User: The target is 5-carboxymethyl-2-hydroxymuconate isomerase from Parashewanella, possibly just one domain of it: MPHCIIEHSDDFNSSILVEAVFKGALTSRLFESQDIKVRAQPFSHYQVGFKRSAFIHVTLRMMSGRGYEQKVNLVQSVVEQLKGLNYDEVSITTEIQEIDERTYCKQLV

The starting binder is a nanobody: QVQLQESGGGLVQAGGSLRLSCAASGSVSISNFVTWYRQAPGKQREWVATMVPDGRTSYASSVEGRFTLSRDNAKNTVYLQMNSLKPEDTAVYYCNLLTEEGDYWGQGTQVTVSS

Folding the sequences together gives this model.
């Protein structure tokens, strides 16, 4: 189930990004809410172009087996939520990295 | 059938206050993701504020310190208290409820702030 990892320049409030990405993953309708896990890591040391522009990058780690259109819709859902925050001059990128189910384990304790 | 009803909009002088309500009916609870958006004529819809299921709140920088979310679980209603209103707050305000079962929208309520 999806682990959503946000890497971003430290210009942003991480908790606001976490909320947006959670909403994006949920509105894709691919996952149950309790299975969506979102976390953020701010970076104070980075370079984007010559102006050192702000960035937000989301990696969506999910099980293989979903169709391409479902995955594209997931990416679009997440990007739309981040765009809806109306930040200026920020690079927003999102990708999916599939998890091999044969080497994955989940335990609830 | 689930309905969201926004209310509390109207015309107000700059510096004034309004309280918007988002009431949910049917089988869904406002103890979910509740988000306010607004849209002024000719502009893109913008995020205003979010209340997450556990009650934590977050706000757009343009409204932080002036707008406050709260909820009344008994009335299944979320409120947006808008203080120190400015003409740039003029917009149609929309409530969104995101649950396991669906993504629900109200029809919007107009807020007009005159100078």
């Amino acid at each position: 189930m999806p682990h959503c990892i946000i890497e971003h320049s430290d210009d942003f409030n991480s908790s606001i990004l976490v909320e947006a990405v959670f909403k994006g993953a949920l509105t894709s309708r691919l996952f149950e809410s309790q299975d969506i896990k979102v976390r953020a890591q701010p970076f104070s040391h980075y370079q984007v172009g010559f102006k050192r522009s702000a960035f937000i990058h989301v990696t969506l780690r999910m099980m293989s087996g979903r169709g391409y259109e479902q995955k594209v819709n997931l990416v679009q859902s997440v990007v739309e939520q981040l765009k809806g925050l109306n930040y200026d001059e920020v690079s927003i990128t999102t990708e999916i990295q599939e998890i091999d189910e044969r080497t994955y384990c989940k335990q609830l304790v | 059938q689930v309905q969201l009803q926004e209310s509390g909009g109207g015309l107000v002088q700059a510096g004034g206050s309004l309280r918007l309500s988002c009431a949910a009916s049917g089988s869904v609870s406002i103890s979910n993701f509740v988000t306010w958006y607004r849209q002024a004529p000719g502009k893109q819809r913008e995020w205003v504020a979010t209340m997450v299921p556990d009650g934590r709140t977050s706000y757009a920088s343009s409204v932080e310190g002036r707008f406050t979310l709260s909820r009344d679980n008994a009335k299944n209603t979320v409120y947006l208290q808008m203080n120190s209103l400015k003409p740039e707050d003029t917009a149609v305000y929309y409530c969104n409820l995101l649950t396991e079962e669906g993504d629900y929208w109200g029809q919007g309520t107009q807020v007009t702030v005159s100078s």

Where do they meet?

Expert: Mainly along a helical face of the target. Numbering each chain sequentially, binder Thr35, Tyr37 and Asn96 hydrogen-bond to target Lys23, while binder Val52 and Ser58 meet target Glu19. The nanobody's CDR3 loop reaches target Leu26, Thr27 and Ser33, and its framework rests on target Ile16 and Gly84 through Asn86.

All structures and binding outcomes here are computed, not measured. Each trial makes swaps in the binder and is compared with the parent, the best design so far.

User: What does the first trial, Tyr59Ser + Asn96Arg + Leu98Met + Glu100Ala, do?

Expert: It is expected to hurt, and no reliable pose emerges. Arginine puts positive charge where Asn96 bonds to target Lys23, and alanine lacks the side chain that bonds to target Ser33. Either could matter, but the swaps cannot be judged separately.

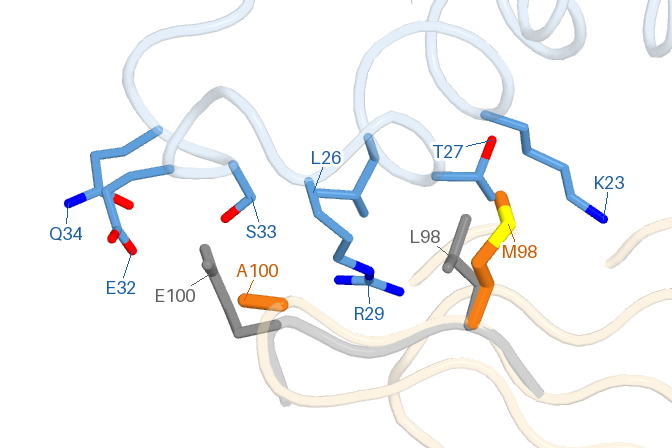
Leu98Met and Glu100Ala overlaid on the parent's pose near target Lys23, Leu26 and Ser33, with old side chains gray, new ones orange and target residues blue. Only one of the repeated predictions is pictured each time, with dashes for its possible hydrogen bonds; the text follows the consensus of the predictions, so the two can differ.

User: What about Thr35Val, in CDR1?

Expert: This is expected to hurt, leaving the docking uncertain. Valine has threonine's shape without its hydroxyl, which suggests that the hydrogen bond to target Lys23 matters.

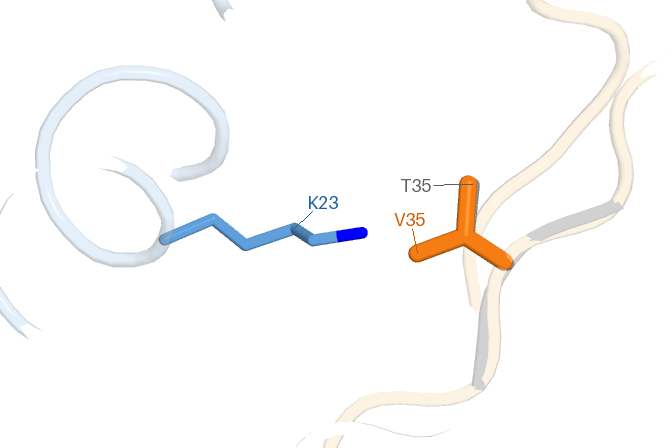
Thr35Val overlaid on the parent's pose beside target Lys23.

User: And Ser58Val, in CDR2?

Expert: Expect it to hurt, with no dependable pose. Ser58 hydrogen-bonds to target Glu19, and a carboxylate probably prefers that hydroxyl to a branched hydrocarbon.

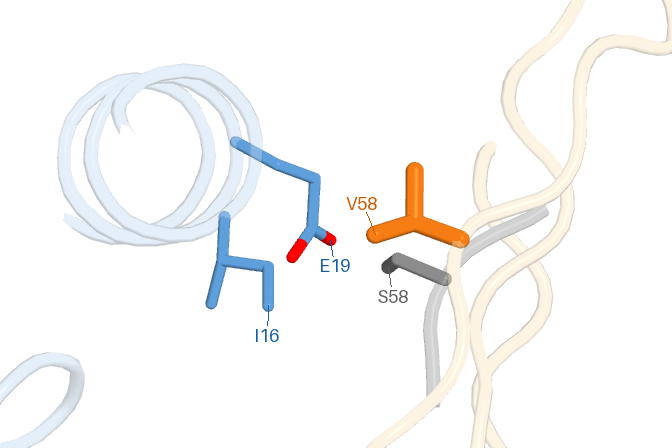
Ser58Val with target Ile16 and Glu19.

User: How does Leu98Tyr fare in CDR3?

Expert: The swap is expected to hurt. Leucine lies against target Lys23, Leu26 and Thr27. A rigid aromatic ring may fit there poorly, though the variant's placement is too uncertain to show a clash.

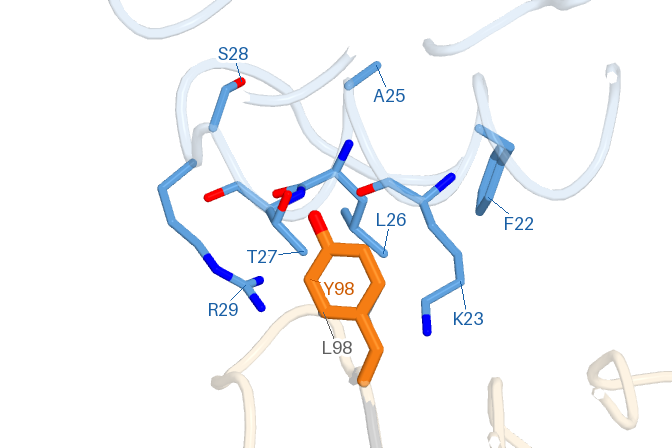
Leu98Tyr overlaid on the parent's pose near target Lys23, Leu26 and Thr27.

User: Next is Tyr59His + Leu98Arg + Thr99Ile + Asp103Asn.

Expert: Together they are expected to hurt, and the complex is not reliably placed. Binder positions 59, 99 and 103 only graze the target. Arginine at 98, trading hydrophobic contact for positive charge near target Lys23, is a plausible but untested culprit.

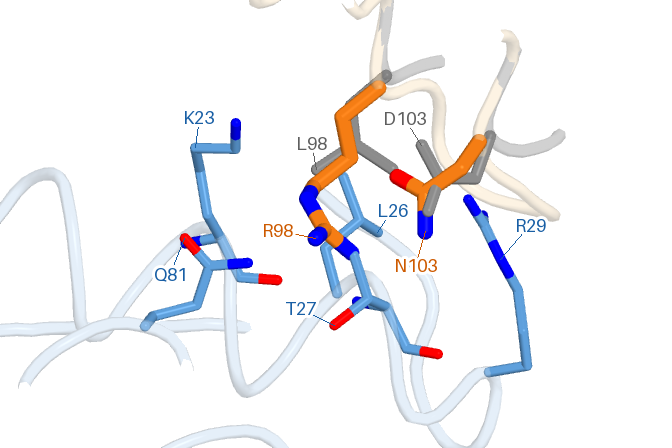
Leu98Arg and Asp103Asn overlaid on the parent's pose near target Lys23, Thr27 and Arg29.

User: What happens with Glu100Asp?

Expert: It is expected to help, and becomes the parent. Like glutamate, aspartate packs against and hydrogen-bonds to target Ser33, despite the nearby negative charge of target Glu32. It adds a bond to the Ser33 backbone, while its own backbone bonds to target Arg29. The shorter side chain seems to suit this spot.

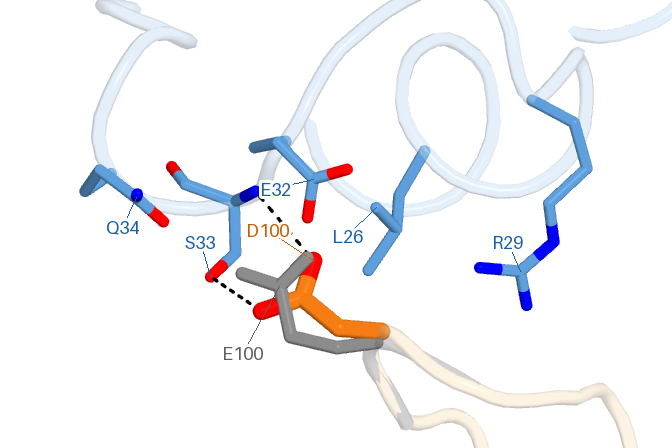
Glu100Asp with target Arg29, Glu32 and Ser33.

User: And Ser31Asp + Val52Tyr + Thr99Gly + Asp103Glu?

Expert: This set is expected to help greatly, so all four swaps carry forward. Tyr52 adds a hydrogen bond to valine's packing on target Glu19. Gly99 keeps the backbone bond that Thr99 makes to target Arg29 in the parent. Asp31 has no lasting contact, and Glu103 only brushes target Thr27.

Unchanged residues shift too. Binder Thr50 now packs on target Glu19 and bonds to both it and Lys23. Binder Tyr37 and Asn96 lose their bonds to Lys23, and binder Gly102 loses its backbone bond to Arg29. No single swap can take the credit.

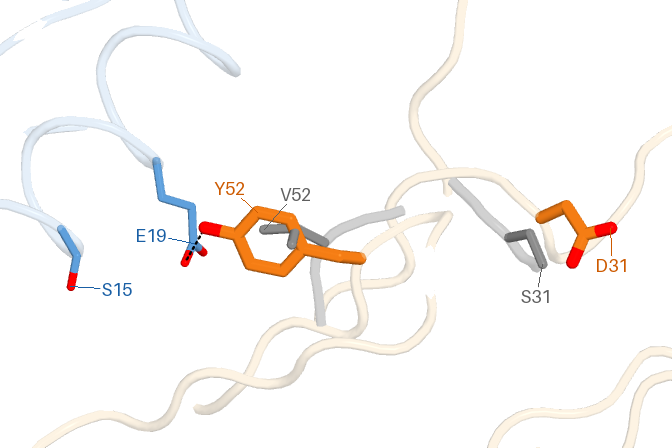
Val52Tyr and Ser31Asp with target Ser15 and Glu19.

User: What does Tyr52Lys do?

Expert: Lysine is expected to help, and joins the parent. It still packs on target Glu19, but a salt bridge replaces tyrosine's hydrogen bond, so complementary charge is a likely reason. Binder Phe33, already against target Phe22, also gains packing on Lys23.

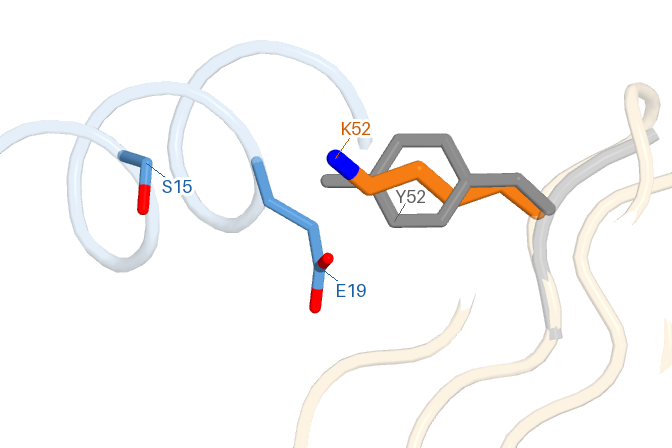
Tyr52Lys with target Ser15 and Glu19.

User: How about Phe33Leu + Lys52Tyr + Gly99Thr + Glu101Gly?

Expert: The combination is expected to hurt. Leu33 keeps the packing on target Phe22 and Lys23, and the backbone bond to target Arg29 passes from binder position 99 to Gly101. Tyr52 gives up the salt bridge to target Glu19. That fits the previous trial, though the other swaps may contribute.

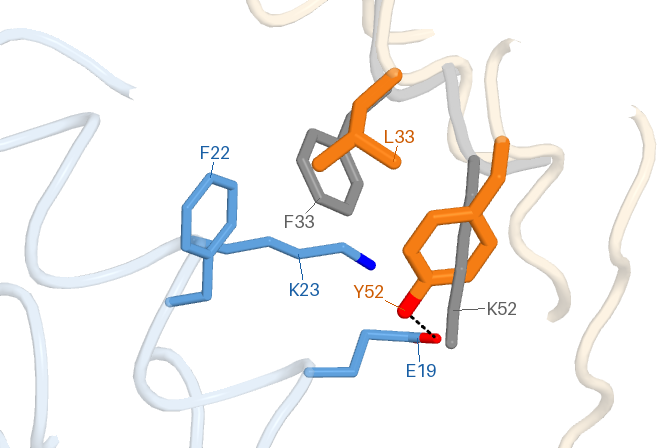
Phe33Leu and Lys52Tyr with target Glu19, Phe22 and Lys23.

User: And Gly99Ile alone?

Expert: It is expected to hurt badly. Glycine's backbone bond to target Arg29 disappears, and isoleucine merely skims Leu26 and Arg29. Its bulk may disfavor the loop shape behind that bond, although threonine manages the bond in an earlier parent.

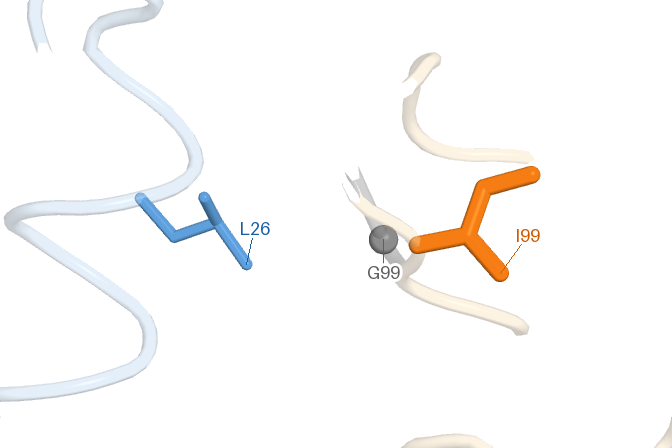
Gly99Ile beside target Leu26.

User: What about Phe33Ile, in CDR1?

Expert: Little change is expected, and the parent keeps phenylalanine. Isoleucine covers the same target residues, Phe22 and Lys23, so an aromatic ring appears unnecessary.

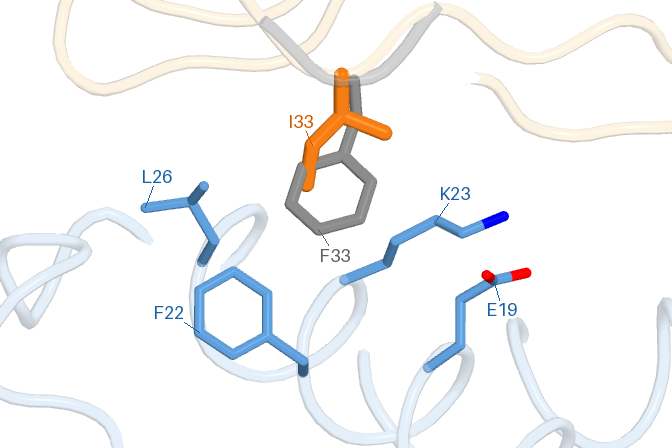
Phe33Ile with target Phe22 and Lys23.

User: Then Phe33Tyr + Leu98Val + Glu101Asn + Gly102Ser?

Expert: These are expected to hurt considerably, with no trustworthy pose. Tyrosine adds a hydroxyl near target Phe22, and valine shortens the side chain lying on target Lys23 and Leu26. Binder positions 101 and 102 hardly reach the target in the parent, but no swap is isolated.

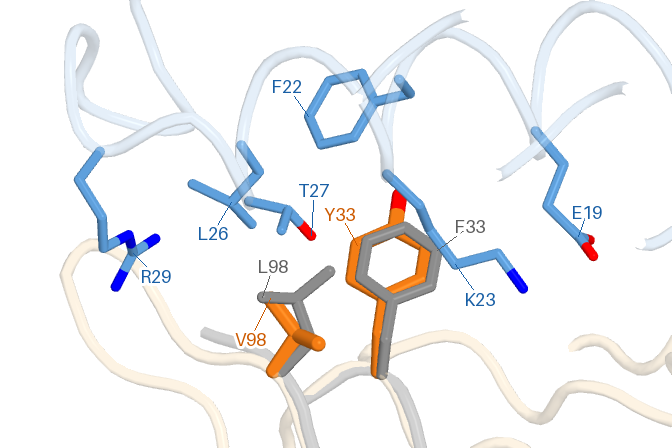
Leu98Val and Phe33Tyr overlaid on the parent's pose near target Phe22, Lys23 and Leu26.

User: What comes of Ser58Gly + Leu98Val + Gly99Leu + Gly102Val?

Expert: Expect this to hurt a great deal, and the binding geometry is unresolved. It removes the hydroxyl facing target Glu19, trims the packing on target Leu26 and adds bulk at two CDR3 glycines. Any of these could be responsible.

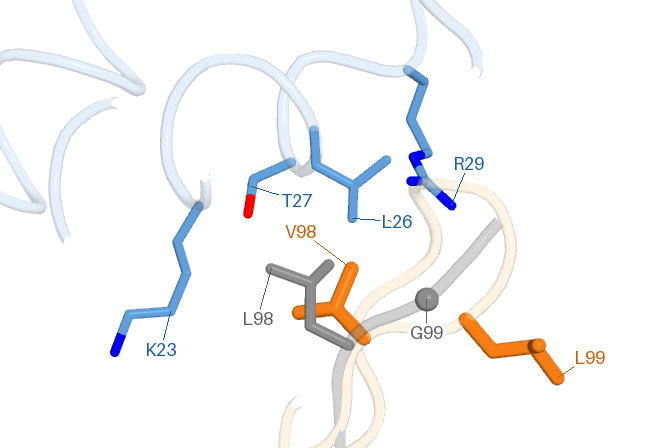
Leu98Val and Gly99Leu overlaid on the parent's pose near target Lys23, Leu26 and Arg29.

User: What does Asp100Glu do in this parent?

Expert: Restoring glutamate is expected to hurt sharply. It keeps packing and a hydrogen bond with target Ser33, and makes a backbone bond to target Arg29 that aspartate lacks in this parent. However, the bond to the Ser33 backbone is lost. Since the charge is unchanged, both directions of this swap point to side-chain length.

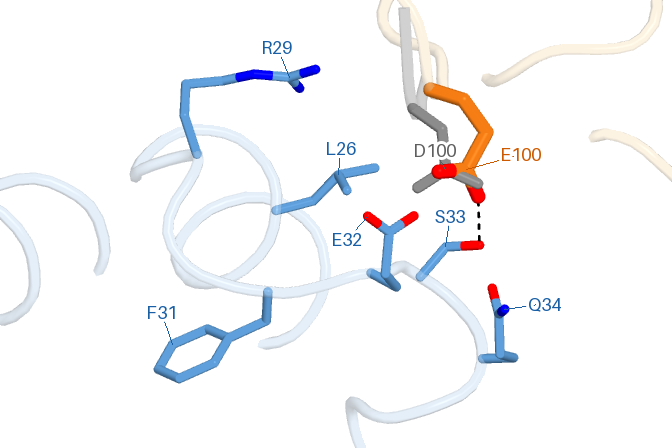
Asp100Glu with target Arg29, Glu32 and Ser33.

User: And Lys52Arg?

Expert: The expected result is about the same, so lysine stays. Arginine makes only faint contact with target Glu19, losing the salt bridge and packing. The contacts don't explain the tie, though positive charge nearby may be enough.

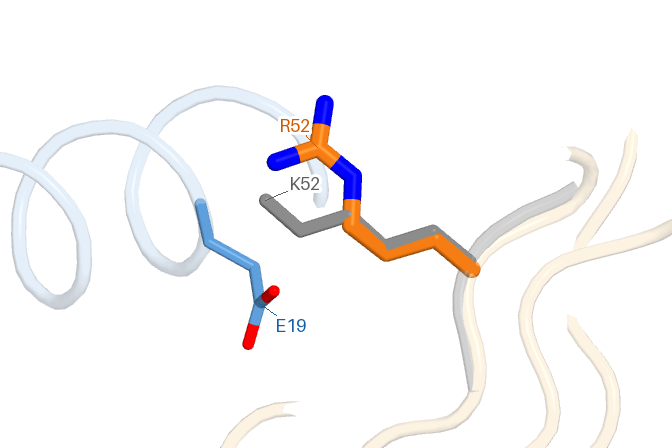
Lys52Arg beside target Glu19.

User: How does Thr35Ala + Thr50Glu + Lys52Asn + Glu101Tyr turn out?

Expert: It is expected to hurt severely, yielding no credible pose. Both threonine hydroxyls serving target Lys23 go, and target Glu19 loses its positive partner while gaining a negative neighbor at binder position 50. The polar network probably suffers, but the blame cannot be divided.

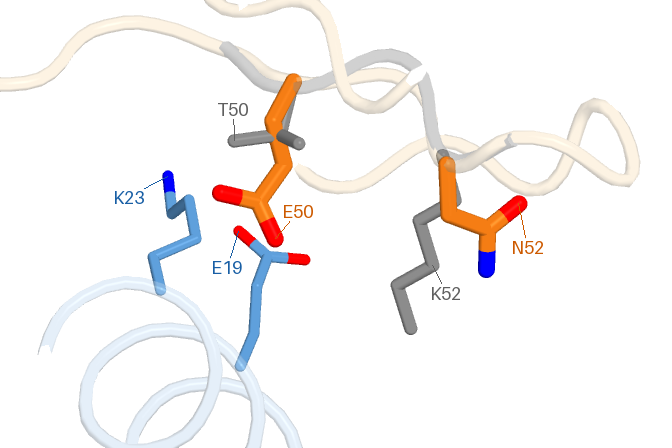
Thr50Glu and Lys52Asn overlaid on the parent's pose near target Glu19 and Lys23.

User: What about Asp100Lys?

Expert: This is expected to hurt heavily, and the pose becomes uncertain. Lysine might seem a natural partner for target Glu32, but it is long and cannot accept hydrogen bonds as aspartate does. Fitting target Ser33 apparently matters more than relieving the charge repulsion.

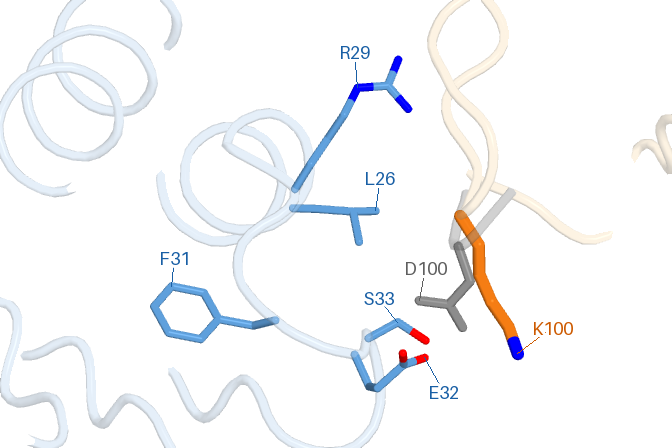
Asp100Lys with target Arg29, Glu32 and Ser33.

User: And Phe33Val?

Expert: Valine is expected to hurt a lot, with no well-defined docking. Given that isoleucine is tolerated, valine may simply be too short to cover target Phe22 and Lys23.

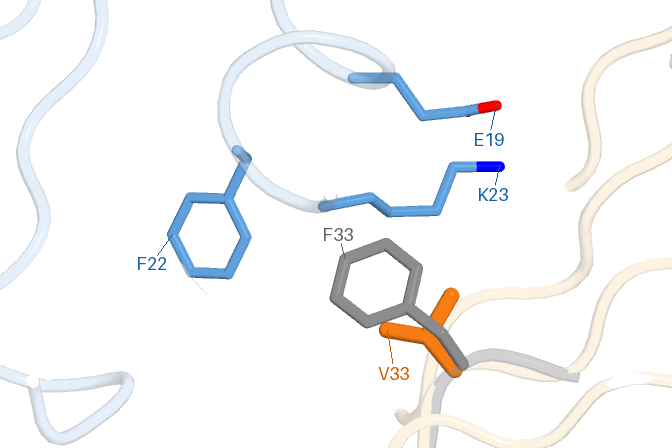
Phe33Val overlaid on the parent's pose near target Phe22 and Lys23.

User: What does Leu98Tyr do in the current parent?

Expert: It is expected to hurt, this time greatly, again without a reliable pose. Leucine here packs on target Lys23 and Leu26. The setback in two different parents suggests that tyrosine suits this patch poorly.

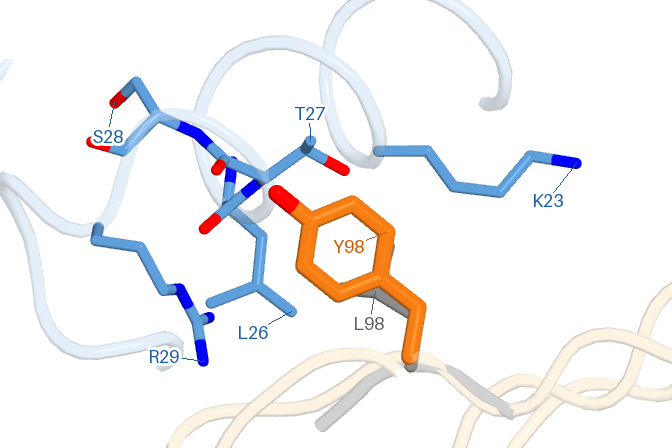
Leu98Tyr overlaid on the parent's pose near target Lys23, Leu26 and Arg29.

User: Which design comes out best overall?

Expert: The one carrying Ser31Asp + Val52Lys + Thr99Gly + Glu100Asp + Asp103Glu. It is predicted to bind far better than the starting nanobody, with a confidently modelled interface.

Its sequence is: QVQLQESGGGLVQAGGSLRLSCAASGSVSIDNFVTWYRQAPGKQREWVATMKPDGRTSYASSVEGRFTLSRDNAKNTVYLQMNSLKPEDTAVYYCNLLGDEGEYWGQGTQVTVSS

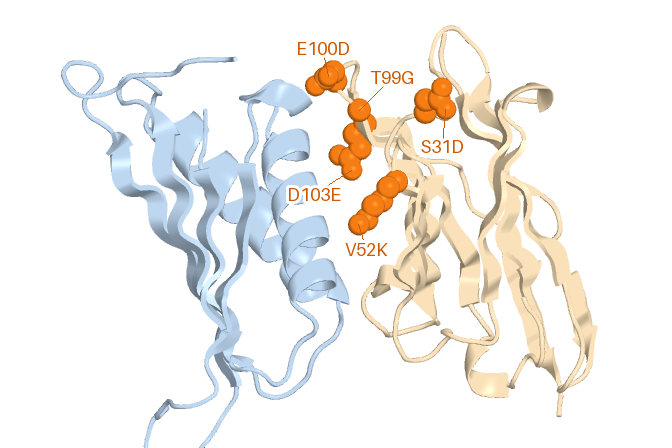
The whole final complex, with the target pale blue, the binder pale orange and side chains that differ from the start as orange spheres.

User: So what does this target want from a binder?

Expert: Around target Glu19 and Lys23, the predictions favor small hydroxyl side chains, as in binder Thr35, Thr50 and Ser58, with lysine or arginine at binder position 52. Thr50 is never swapped alone, so its case rests mainly on contacts.

For target Phe22, Lys23 and Leu26, they favor hydrophobic cover of the right size: phenylalanine or isoleucine at binder position 33 and leucine at 98. Further along CDR3, they favor glycine at 99, whose backbone bonds to target Arg29, and a short aspartate at 100 for target Ser33.

The framework also contributes, though no trial tests it. Binder Trp47 packs on target Ile16 and Leu85 and shares a backbone bond with Gly84, while binder Glu46 bonds to target Asn86.

In the binder, the predictions argue against replacing the hydroxyls at 35 or 58 with valine, shrinking 33 to valine, putting tyrosine at 98 or isoleucine at 99, and lengthening 100 to glutamate or lysine.